The target is a protein from Bacillales containing a DUF4188 domain, and the sequence here may cover only that domain. The site is a largely hydrophobic surface formed by helices, strands and loops. The binder is a nanobody, numbered sequentially along its chain. Every structure below, and every gain or loss in binding, is a computational estimate rather than a measurement.

Target sequence: MAAIHKGRYSAQIEGEFVVFIIGMRINWLWAIHKWLPVFNAMGPMIKELYQNPDTGFLGTEFMLNWRGVTLLQYWRSYDELEKYARGGLHLEAWKRFNTSIGSDGSVGIYHETYKAQSGSYETIYANMPKFGLAKVSSHVPSTGGMATSRRRMGGENEPAVETPQNP

Starting nanobody: EVQLVESGGGLVQPGGSLRLSCAASGSISGIFVMAWYRQAPGKGRELVAGILVTGITFYADSVKGRFTISRDNAKNTLYLQMNSLRPEDTAVYYCAFILIFLDLGDAVLYWGQGTLVTVSS

Structure prediction before any mutation:
Amino acid sequence: MAAIHKGRYSAQIEGEFVVFIIGMRINWLWAIHKWLPVFNAMGPMIKELYQNPDTGFLGTEFMLNWRGVTLLQYWRSYDELEKYARGGLHLEAWKRFNTSIGSDGSVGIYHETYKAQSGSYETIYANMPKFGLAKVSSHVPSTGGMATSRRRMGGENEPAVETPQNP
Amino acid sequence: EVQLVESGGGLVQPGGSLRLSCAASGSISGIFVMAWYRQAPGKGRELVAGILVTGITFYADSVKGRFTISRDNAKNTLYLQMNSLRPEDTAVYYCAFILIFLDLGDAVLYWGQGTLVTVSS
């Protein structure tokens, strides 16, 4: 059972990091034999990443959605992510997708990669367990001068708006 | 371990109806897909209908408009209402659940034992 942190919190991490969003879409729901293997390639890759902390992998969130799954991953750097993507289980899964599954449009795959640093992101968590960036970085109360999204992005606020105190 | 038990099969005349049930027991957290398959004598197993955890349903073309898949989340039971049955619907019907075990990084397909449906004039 995940611990719920009542109140408002934010996450801060030193230096640059990478947000990597990767997922699959089931285009043909009836074609279970086509999409189940794509799904099952994800588990071994996630296990490999947690077993090898020197890869630069910081953590992931696994999310089911209407037509598939999305992984939200955090990496120390783009170079480390790219090095991982070029080999190991990821390369084998990609080869299998291209040769046996992906040519008919029954399953889609995608990713988006974002490099982030101080001043280019903000987070807020209300009544949440540690989630996303907060699982792999600091987890601090978001009160007082950090009450607005603009201030958390490193900018100046509009005139202050009262924020409820944490419990 | 997940166990699936089908019931509700039997002999029915063309144009009749049957309702199949699939009761799931064991560790059933993480259900992603529940589906019905069927296998006619001498043929391969084919998908009949499915329902995603999100509630989205899908059907084989041969049964659209005649069959309805549904679930009872409180009882962990999957249903197939089969109306306007035809002789070509004769088959062993199998329940299948796909469970996702996020901490294992796995998706596992479980099968039931099957229930026979015979549509005979």
């Amino acid at each position: 059972m995940a611990a719920i942190h009542k109140g408002r919190y934010s996450a801060q991490i030193e230096g640059e990091f990478v947000v990597f969003i990767i997922g699959m879409r089931i285009n043909w729901l009836w074609a279970i034999h086509k999409w189940l293997p794509v799904f099952n390639a994800m588990g071994p890759m996630i296990k490999e990443l947690y077993q090898n902390p020197d890869t630069g992998f910081l953590g992931t969130e696994f999310m089911l959605n209407w037509r598939g799954v999305t992984l939200l991953q955090y990496w120390r750097s783009y170079d480390e992510l790219e090095k991982y993507a070029r080999g190991g289980l990821h390369l084998e899964a990609w080869k299998r997708f291209n040769t046996s599954i992906g040519s008919d449009g029954s399953v889609g795959i995608y990713h988006e990669t974002y490099k982030a640093q101080s001043g280019s992101y903000e987070t807020i968590y209300a009544n949440m367990p540690k989630f996303g960036l907060a699982k792999v970085s600091s987890h601090v109360p978001s009160t007082g001068g950090m009450a607005t999204s603009r201030r958390r992005m490193g900018g100046e606020n509009e005139p202050a708006v009262e924020t409820p105190q944490n419990p | 371990e997940v166990q699936l038990v089908e019931s509700g099969g039997g002999l029915v005349q063309p144009g009749g109806s049957l309702r199949l049930s699939c009761a799931a027991s064991g560790s059933i957290s993480g259900i992603f897909v529940m589906a019905w398959y069927r296998q006619a004598p001498g043929k391969g197993r084919e998908l009949v209908a499915g329902i995603l955890v999100t509630g989205i349903t899908f059907y084989a073309d041969s049964v659209k408009g005649r069959f309805t898949i549904s679930r009872d989340n409180a009882k962990n039971t999957l249903y197939l209402q089969m109306n306007s049955l035809r002789p070509e619907d004769t088959a062993v019907y199998y329940c299948a659940f796909i469970l996702i075990f996020l901490d294992l990084g796995d998706a596992v397909l479980y099968w039931g034992q099957g229930t026979l449906v015979t549509v005979s004039s």

At first, the nanobody's CDR2 lies against the target's loop residues Leu29, Trp30 and Trp66. CDR1 and CDR3 cover the target's helical stretch from Ile32 to Gly43 and its strand residues Ile26, Phe62 and Leu64. Each variant is built on the current lead, the best design so far, and compared with it.

## Variant 1: T54S and G105D

The nanobody's Thr54 rests on target Trp66, and its Gly105 forms a backbone-to-backbone hydrogen bond with target Gly43. In the model, T54S with G105D appears to impair binding. No reliable pose emerges. Serine offers less packing surface, and aspartate puts a charge near a greasy helix, so either could be responsible.

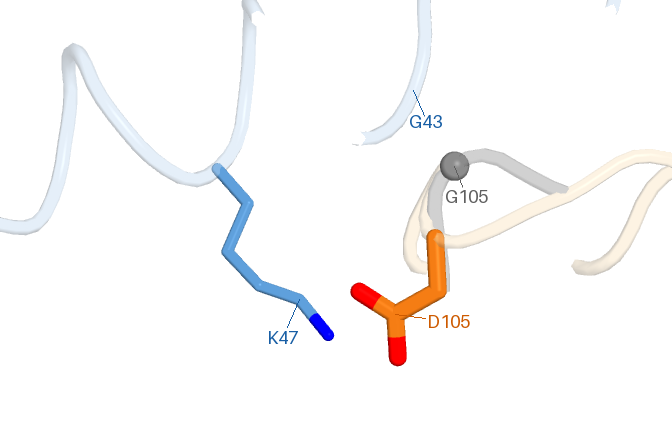
G105D near target Gly43 and Lys47, with the old side chain in gray, the new one in orange and target residues in blue. Dashes in these pictures mark polar contacts in a single prediction; the text follows the consensus of the predictions, so the two can differ.

## Variant 2: L52V and I98R

Leu52 in CDR2 contacts target Leu29, while Ile98 in CDR3 sits against target Ile32, Trp35 and Leu36. Predicted binding under L52V and I98R is impaired, and the complex cannot be placed with confidence. Arginine's charge probably suits this nonpolar patch poorly, though the shorter valine may also contribute.

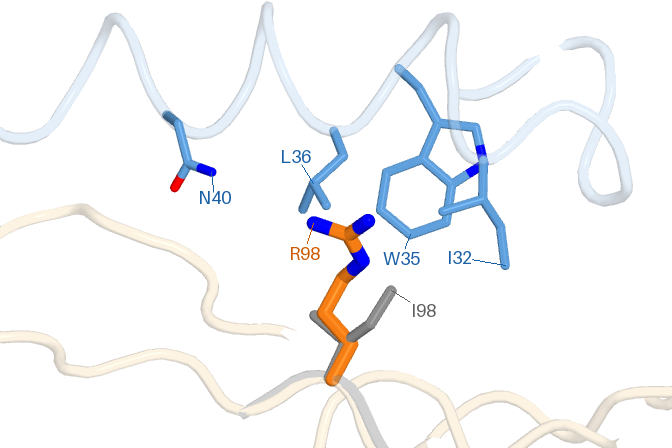
I98R laid onto the lead's pose, beside target Ile32, Trp35, Leu36 and Asn40.

## Variant 3: L52E, I98Y and G105A

These mutations replace the nanobody's Leu52 on target Leu29, its Ile98 on the target helix, and its Gly105 at target Gly43. Modelled with the target, the variant is seemingly a weaker binder, with no dependable pose. Glutamate is an awkward partner for leucine, and tyrosine may be too bulky. The starting design remains the current lead.

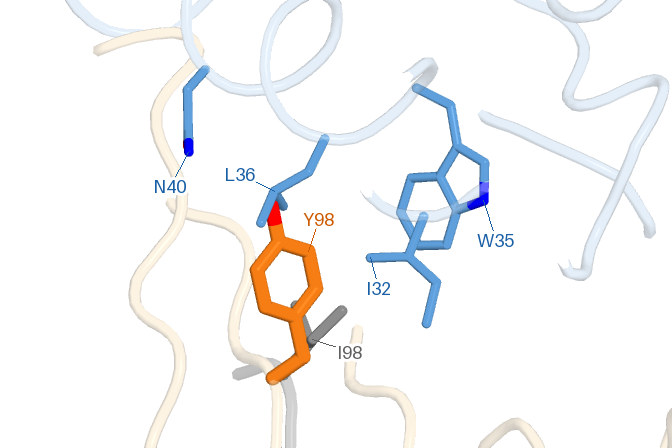
I98Y superimposed on the lead's pose, with target Ile32, Trp35, Leu36 and Asn40.

## Variant 4: F32M and V53Y

Phe32 in CDR1 touches target Ile26, Trp35 and Leu64, whereas Val53 in CDR2 has no consistent partner. F32M with V53Y appears to improve predicted binding, and this becomes the current lead.

The new Tyr53 lies against target Leu64 and Asn65 and hydrogen-bonds to the backbone of target Asn65 and Gly68. The nanobody's Met32 touches target Trp35 and Phe39, its Ile56 gains target Leu29, and its Ile98 loses target Trp35. Tyrosine plausibly helps by spanning a gap that valine cannot, but the two mutations are not tested separately.

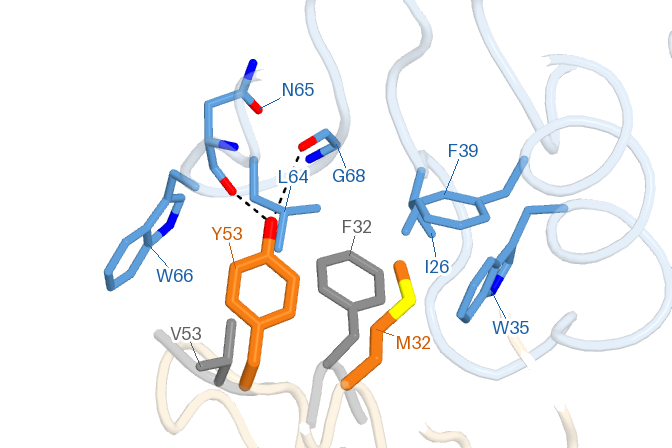
F32M and V53Y among target Ile26, Trp35, Phe39, Leu64, Asn65, Trp66 and Gly68.

## Variant 5: M32F, I56M and D106K

The nanobody's Met32 contacts target Trp35 and Phe39, its Ile56 contacts target Leu29 and Trp66, and its Asp106 grazes target Phe39 and Asn40. Computed binding under these mutations is severely impaired. With no trustworthy pose, the contacts cannot tell us which change is responsible.

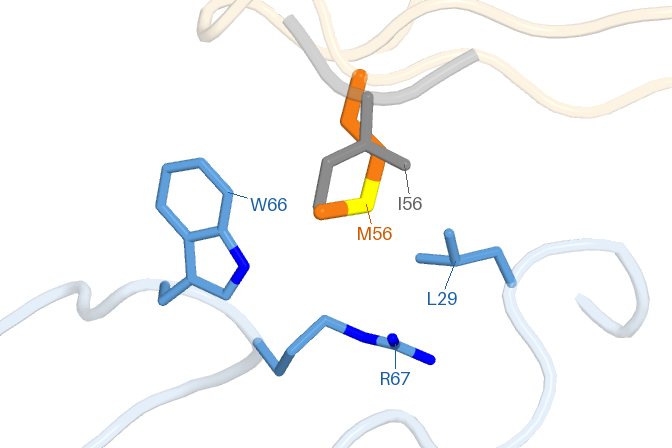
I56M laid onto the lead's pose, near target Leu29, Trp66 and Arg67.

## Variant 6: I31T, Y53V and T54S

The nanobody's Ile31 has no steady contact, its Tyr53 packs and hydrogen-bonds around target Asn65, and its Thr54 touches target Trp66. The modelled variant is seemingly a much weaker binder and finds no clear pose. Valine has neither tyrosine's reach nor its hydroxyl, which may explain part of the loss.

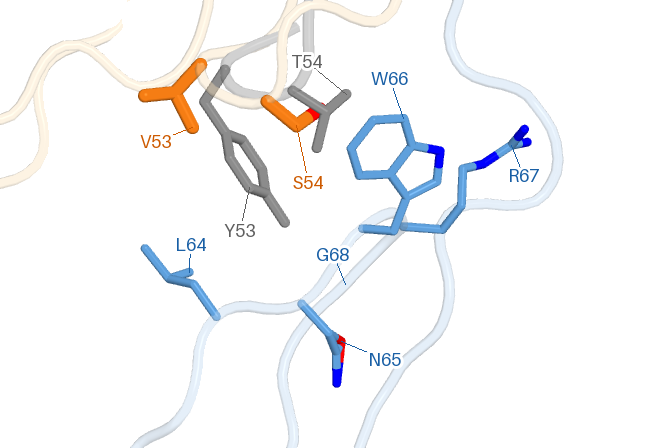
Y53V and T54S beside the target segment from Leu64 to Gly68.

## Variant 7: Y53V and G105I

Here the nanobody gives up Tyr53, with its bonds to the target backbone, and Gly105, which now only brushes target Gly43. The pair appears to impair predicted binding sharply, leaving the pose uncertain. Losing tyrosine is a feature shared with variant 6, so this result says little about isoleucine itself.

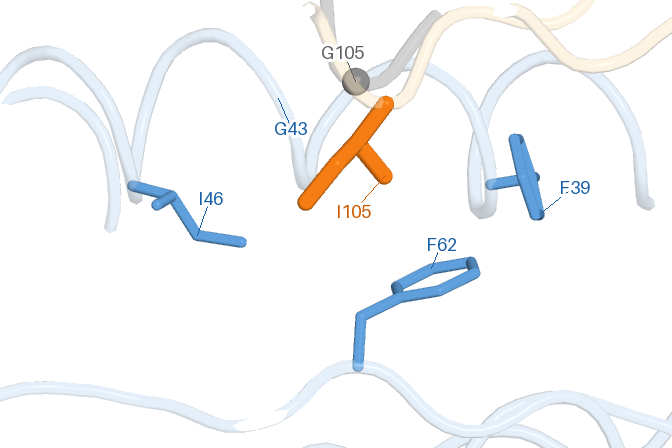
G105I near target Phe39, Gly43, Ile46 and Phe62.

## Variant 8: V33I, F58P and L104F

The nanobody's Val33 touches target Trp35, its Phe58 covers target Leu29 and Trp30, and its Leu104 skims target Gly43. Binding under these mutations is predicted to be greatly impaired, and no convincing pose forms. Proline is a reasonable suspect, since it removes an aromatic surface and can distort a strand.

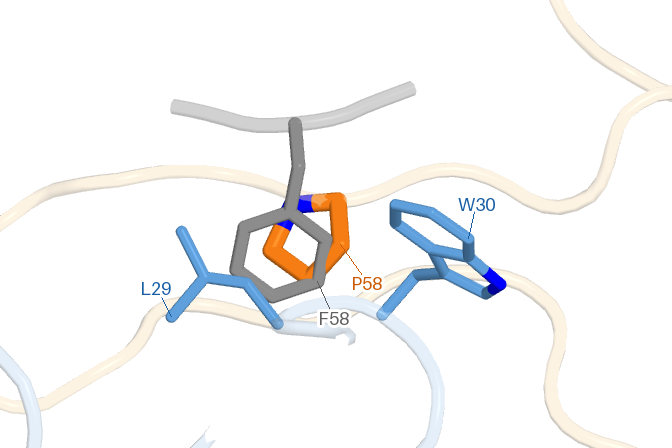
F58P beside target Leu29 and Trp30.

## Variant 9: Y53V, T54S and D106L

The nanobody's Tyr53 and Thr54 engage the target from Leu64 to Gly68, while its Asp106 lightly touches target Phe39 and Asn40. The modelled variant is seemingly a weaker binder.

Neither Val53 nor Ser54 holds a steady contact. The nanobody's Leu106 gains packing on target Asn40 and its Leu52 on target Trp30, but its Met32, Val33 and Ile56 each lose a partner. The smaller CDR2 side chains probably fall short of the target loop.

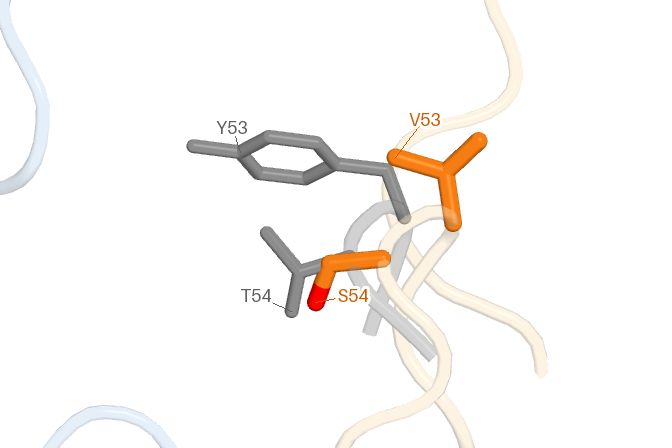
Y53V and T54S, with the old binder laid onto the new pose and no target residue close enough to draw.

## Variant 10: T54V and I98W

The nanobody's Thr54 sits on target Trp66, and its Ile98 on target Ile32 and Leu36. T54V with I98W appears to impair computed binding, and the pose is unresolved. Tryptophan is hydrophobic, so together with the arginine and tyrosine variants this suggests that position 98 has limited room. Each, however, comes with other mutations.

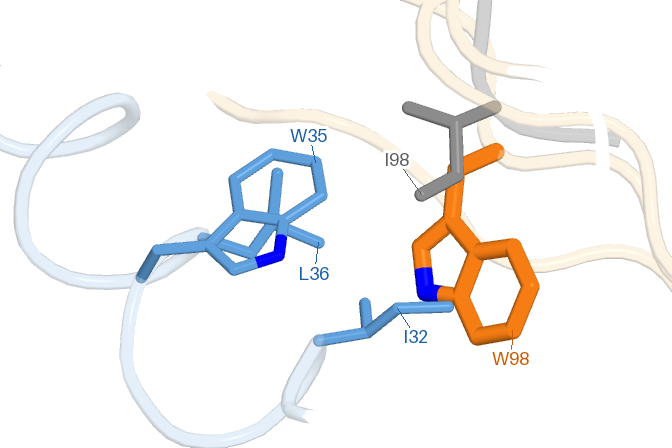
I98W beside target Ile32, Trp35 and Leu36.

## Variant 11: Y53D and L109A

The nanobody's Tyr53 lies on target Leu64 and Asn65 and bonds to the nearby backbone, while its Leu109 just reaches target Leu36. Predicted binding under Y53D and L109A is strongly impaired, with no reliable pose. Aspartate can form hydrogen bonds, but probably lacks the length and packing surface to replace tyrosine. Variant 4 remains the current lead.

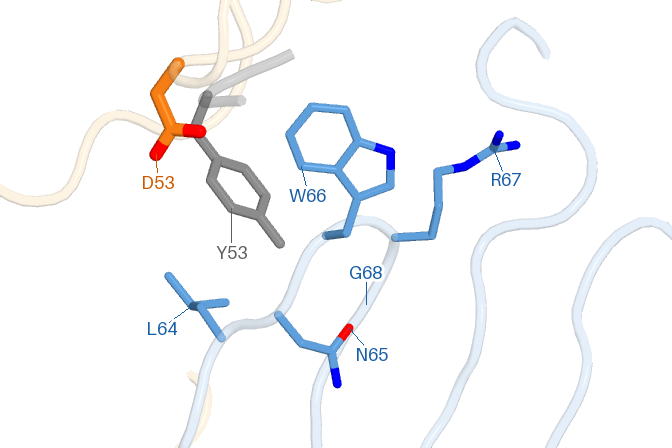
Y53D overlaid on the lead's pose, along target Leu64 to Gly68.

## Variant 12: L102E, L104R and G105I

In the lead's CDR3, Leu102 has no stable contact, and Leu104 and Gly105 only graze target Gly43. The modelled variant is seemingly a stronger binder and becomes the current lead.

The new Ile105 nestles against target Gly43, Ile46 and Phe62. The nanobody's Glu102 also touches target Phe62, while its Arg104 stays peripheral. Isoleucine likely fills space left open by the two facing glycines, although the three mutations share the credit. G105I also occurs in variant 7, but there Tyr53 is missing.

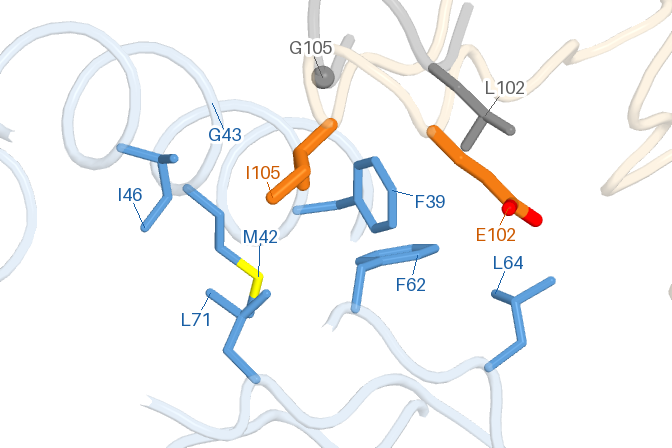
G105I and L102E with target Phe39, Met42, Gly43, Ile46, Phe62, Leu64 and Leu71.

## Variant 13: F58I and A107R

The nanobody's Phe58 covers target Leu29 and Trp30. Its Ala107 rests on target Phe39 and hydrogen-bonds through its backbone to target Asn40. The pair appears to impair predicted binding severely, and no confident placement results. Isoleucine lacks a flat ring, and arginine may crowd a close approach to the helix.

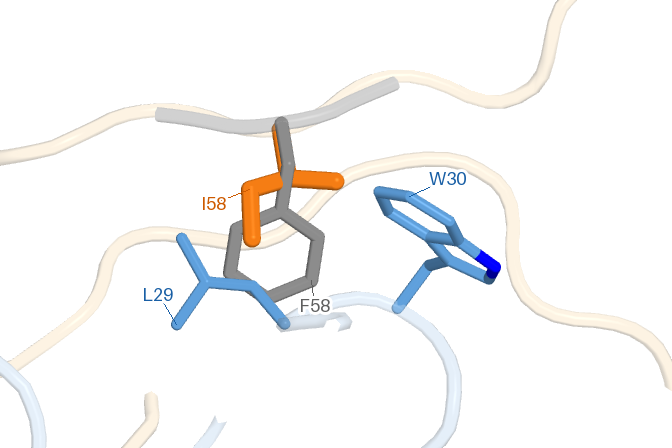
F58I laid onto the lead's pose, next to target Leu29 and Trp30.

## Variant 14: F58L and E102P

The nanobody's Phe58 touches target Leu29 and Trp30, and its Glu102 touches target Phe62. Computed binding under F58L and E102P is heavily impaired.

The new Leu58 keeps target Leu29 but loses Trp30, while Pro102 still meets target Phe62. Other contacts shift, and the nanobody's Met32 and Val33 both lose target Trp35. All three replacements of Phe58 accompany large predicted losses, suggesting that its ring matters, though proline could also strain CDR3.

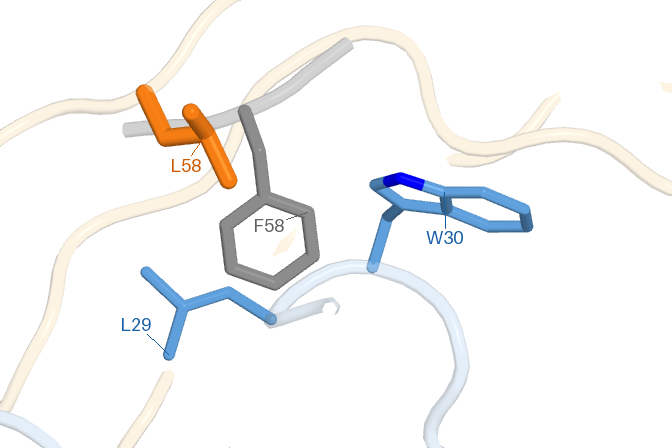
F58L beside target Leu29 and Trp30.

## Variant 15: M32F and D106K

The nanobody's Met32 now touches only target Trp35, and its Asp106 brushes target Phe39 and Asn40. The modelled variant is seemingly a stronger binder and takes over as the current lead.

The restored Phe32 spans target Ile26, Trp35 and Leu64, while Lys106 remains marginal. The nanobody's Ile105 gains target Met42, although its Ile56 loses target Leu29 and its Ile98 loses target Leu36. The ring may fill this hollow better than methionine. Variant 5 contains both mutations too, so its predicted loss may reflect I56M or the earlier CDR3.

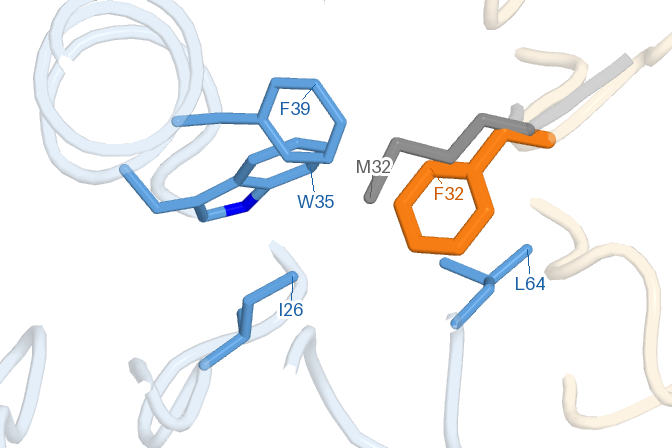
M32F among target Ile26, Trp35, Phe39 and Leu64.

## Variant 16: I100V, E102L and A107S

The nanobody's Ile100 contacts target Phe39, Phe62 and Leu64, its Glu102 meets target Phe62, and its Ala107 engages target Phe39 and Asn40. These mutations appear to impair predicted binding.

The new Leu102 and Ser107 keep the same partners, but Val100 retains only target Phe39. Among other shifts, the nanobody's Phe32 trades target Ile26 for Phe39, and its Ile105 loses target Met42. Valine is probably too short to bridge the target's helix and strands.

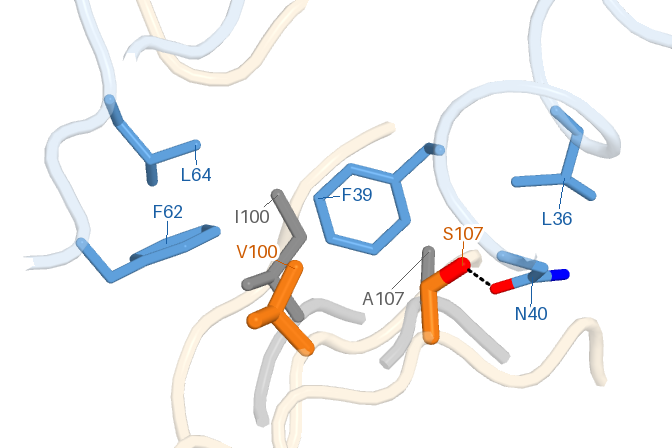
A107S and I100V with target Leu36, Phe39, Asn40, Phe62 and Leu64.

## Variant 17: V33L and I98V

The nanobody's Val33 touches target Trp35, and its Ile98 touches target Ile32 and Trp35. Predicted binding under V33L and I98V is improved, and both are kept.

The new Leu33 reaches target Ile32, while Val98 keeps both partners. The nanobody's Tyr37 gains a hydrogen bond to the backbone of target Trp30. Its Leu52 gains target Trp66, and its Tyr53 bonds to that residue's backbone while leaving target Leu64. Enlarging one side chain and trimming the other may let the surfaces settle together.

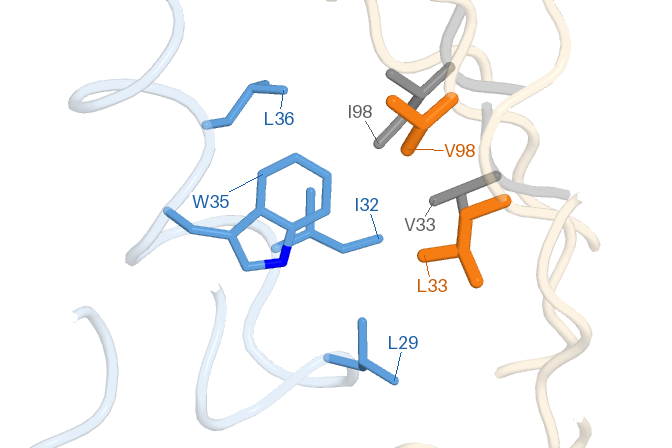
I98V and V33L with target Leu29, Ile32, Trp35 and Leu36.

## What this target wants

Variant 17 is the best design overall, carrying V33L, V53Y, I98V, L102E, L104R, G105I and D106K. It is predicted to bind far better than the start, with moderate confidence in the modelled interface.

Final nanobody: EVQLVESGGGLVQPGGSLRLSCAASGSISGIFLMAWYRQAPGKGRELVAGILYTGITFYADSVKGRFTISRDNAKNTLYLQMNSLRPEDTAVYYCAFVLIFEDRIKAVLYWGQGTLVTVSS

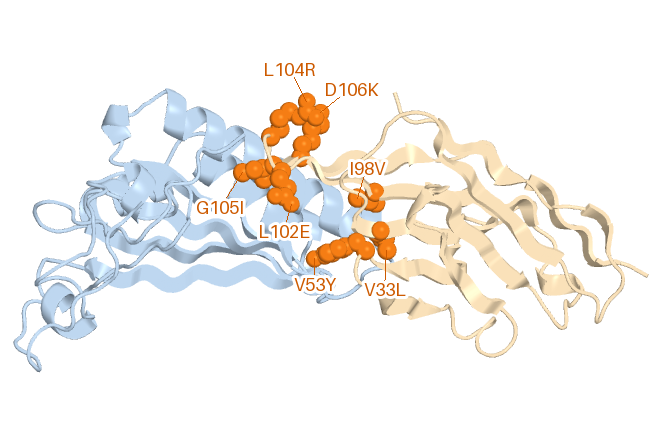
The final complex, with the target pale blue, the nanobody pale orange and side chains that differ from the start as orange spheres.

The predictions favor a hydrophobic surface with carefully sized side chains, though no mutation is tested alone. Against the target's loops, they favor aromatic nanobody residues: Phe58 over target Leu29 and Trp30, and Tyr53 reaching target Asn65 and Trp66 with a hydrogen bond to the backbone. The nanobody's Tyr37, Leu47, Leu52 and Ile56 complete this side.

Against the target's helices and strands, they favor Phe32 in the hollow by target Trp35, and the aliphatic Leu33 and Val98 around target Ile32. Ile100 bridges target Phe39 and Leu64, Ile105 covers target Met42, Gly43, Ile46 and Phe62, and a small Ala107 sits close to target Phe39 and Asn40.

Charge seems tolerated at nanobody positions 102, 104 and 106. The predictions argue against losing the rings at 53 and 58, placing bulk or charge at 98, shortening Ile100 or enlarging Ala107, and none favors replacing Thr54.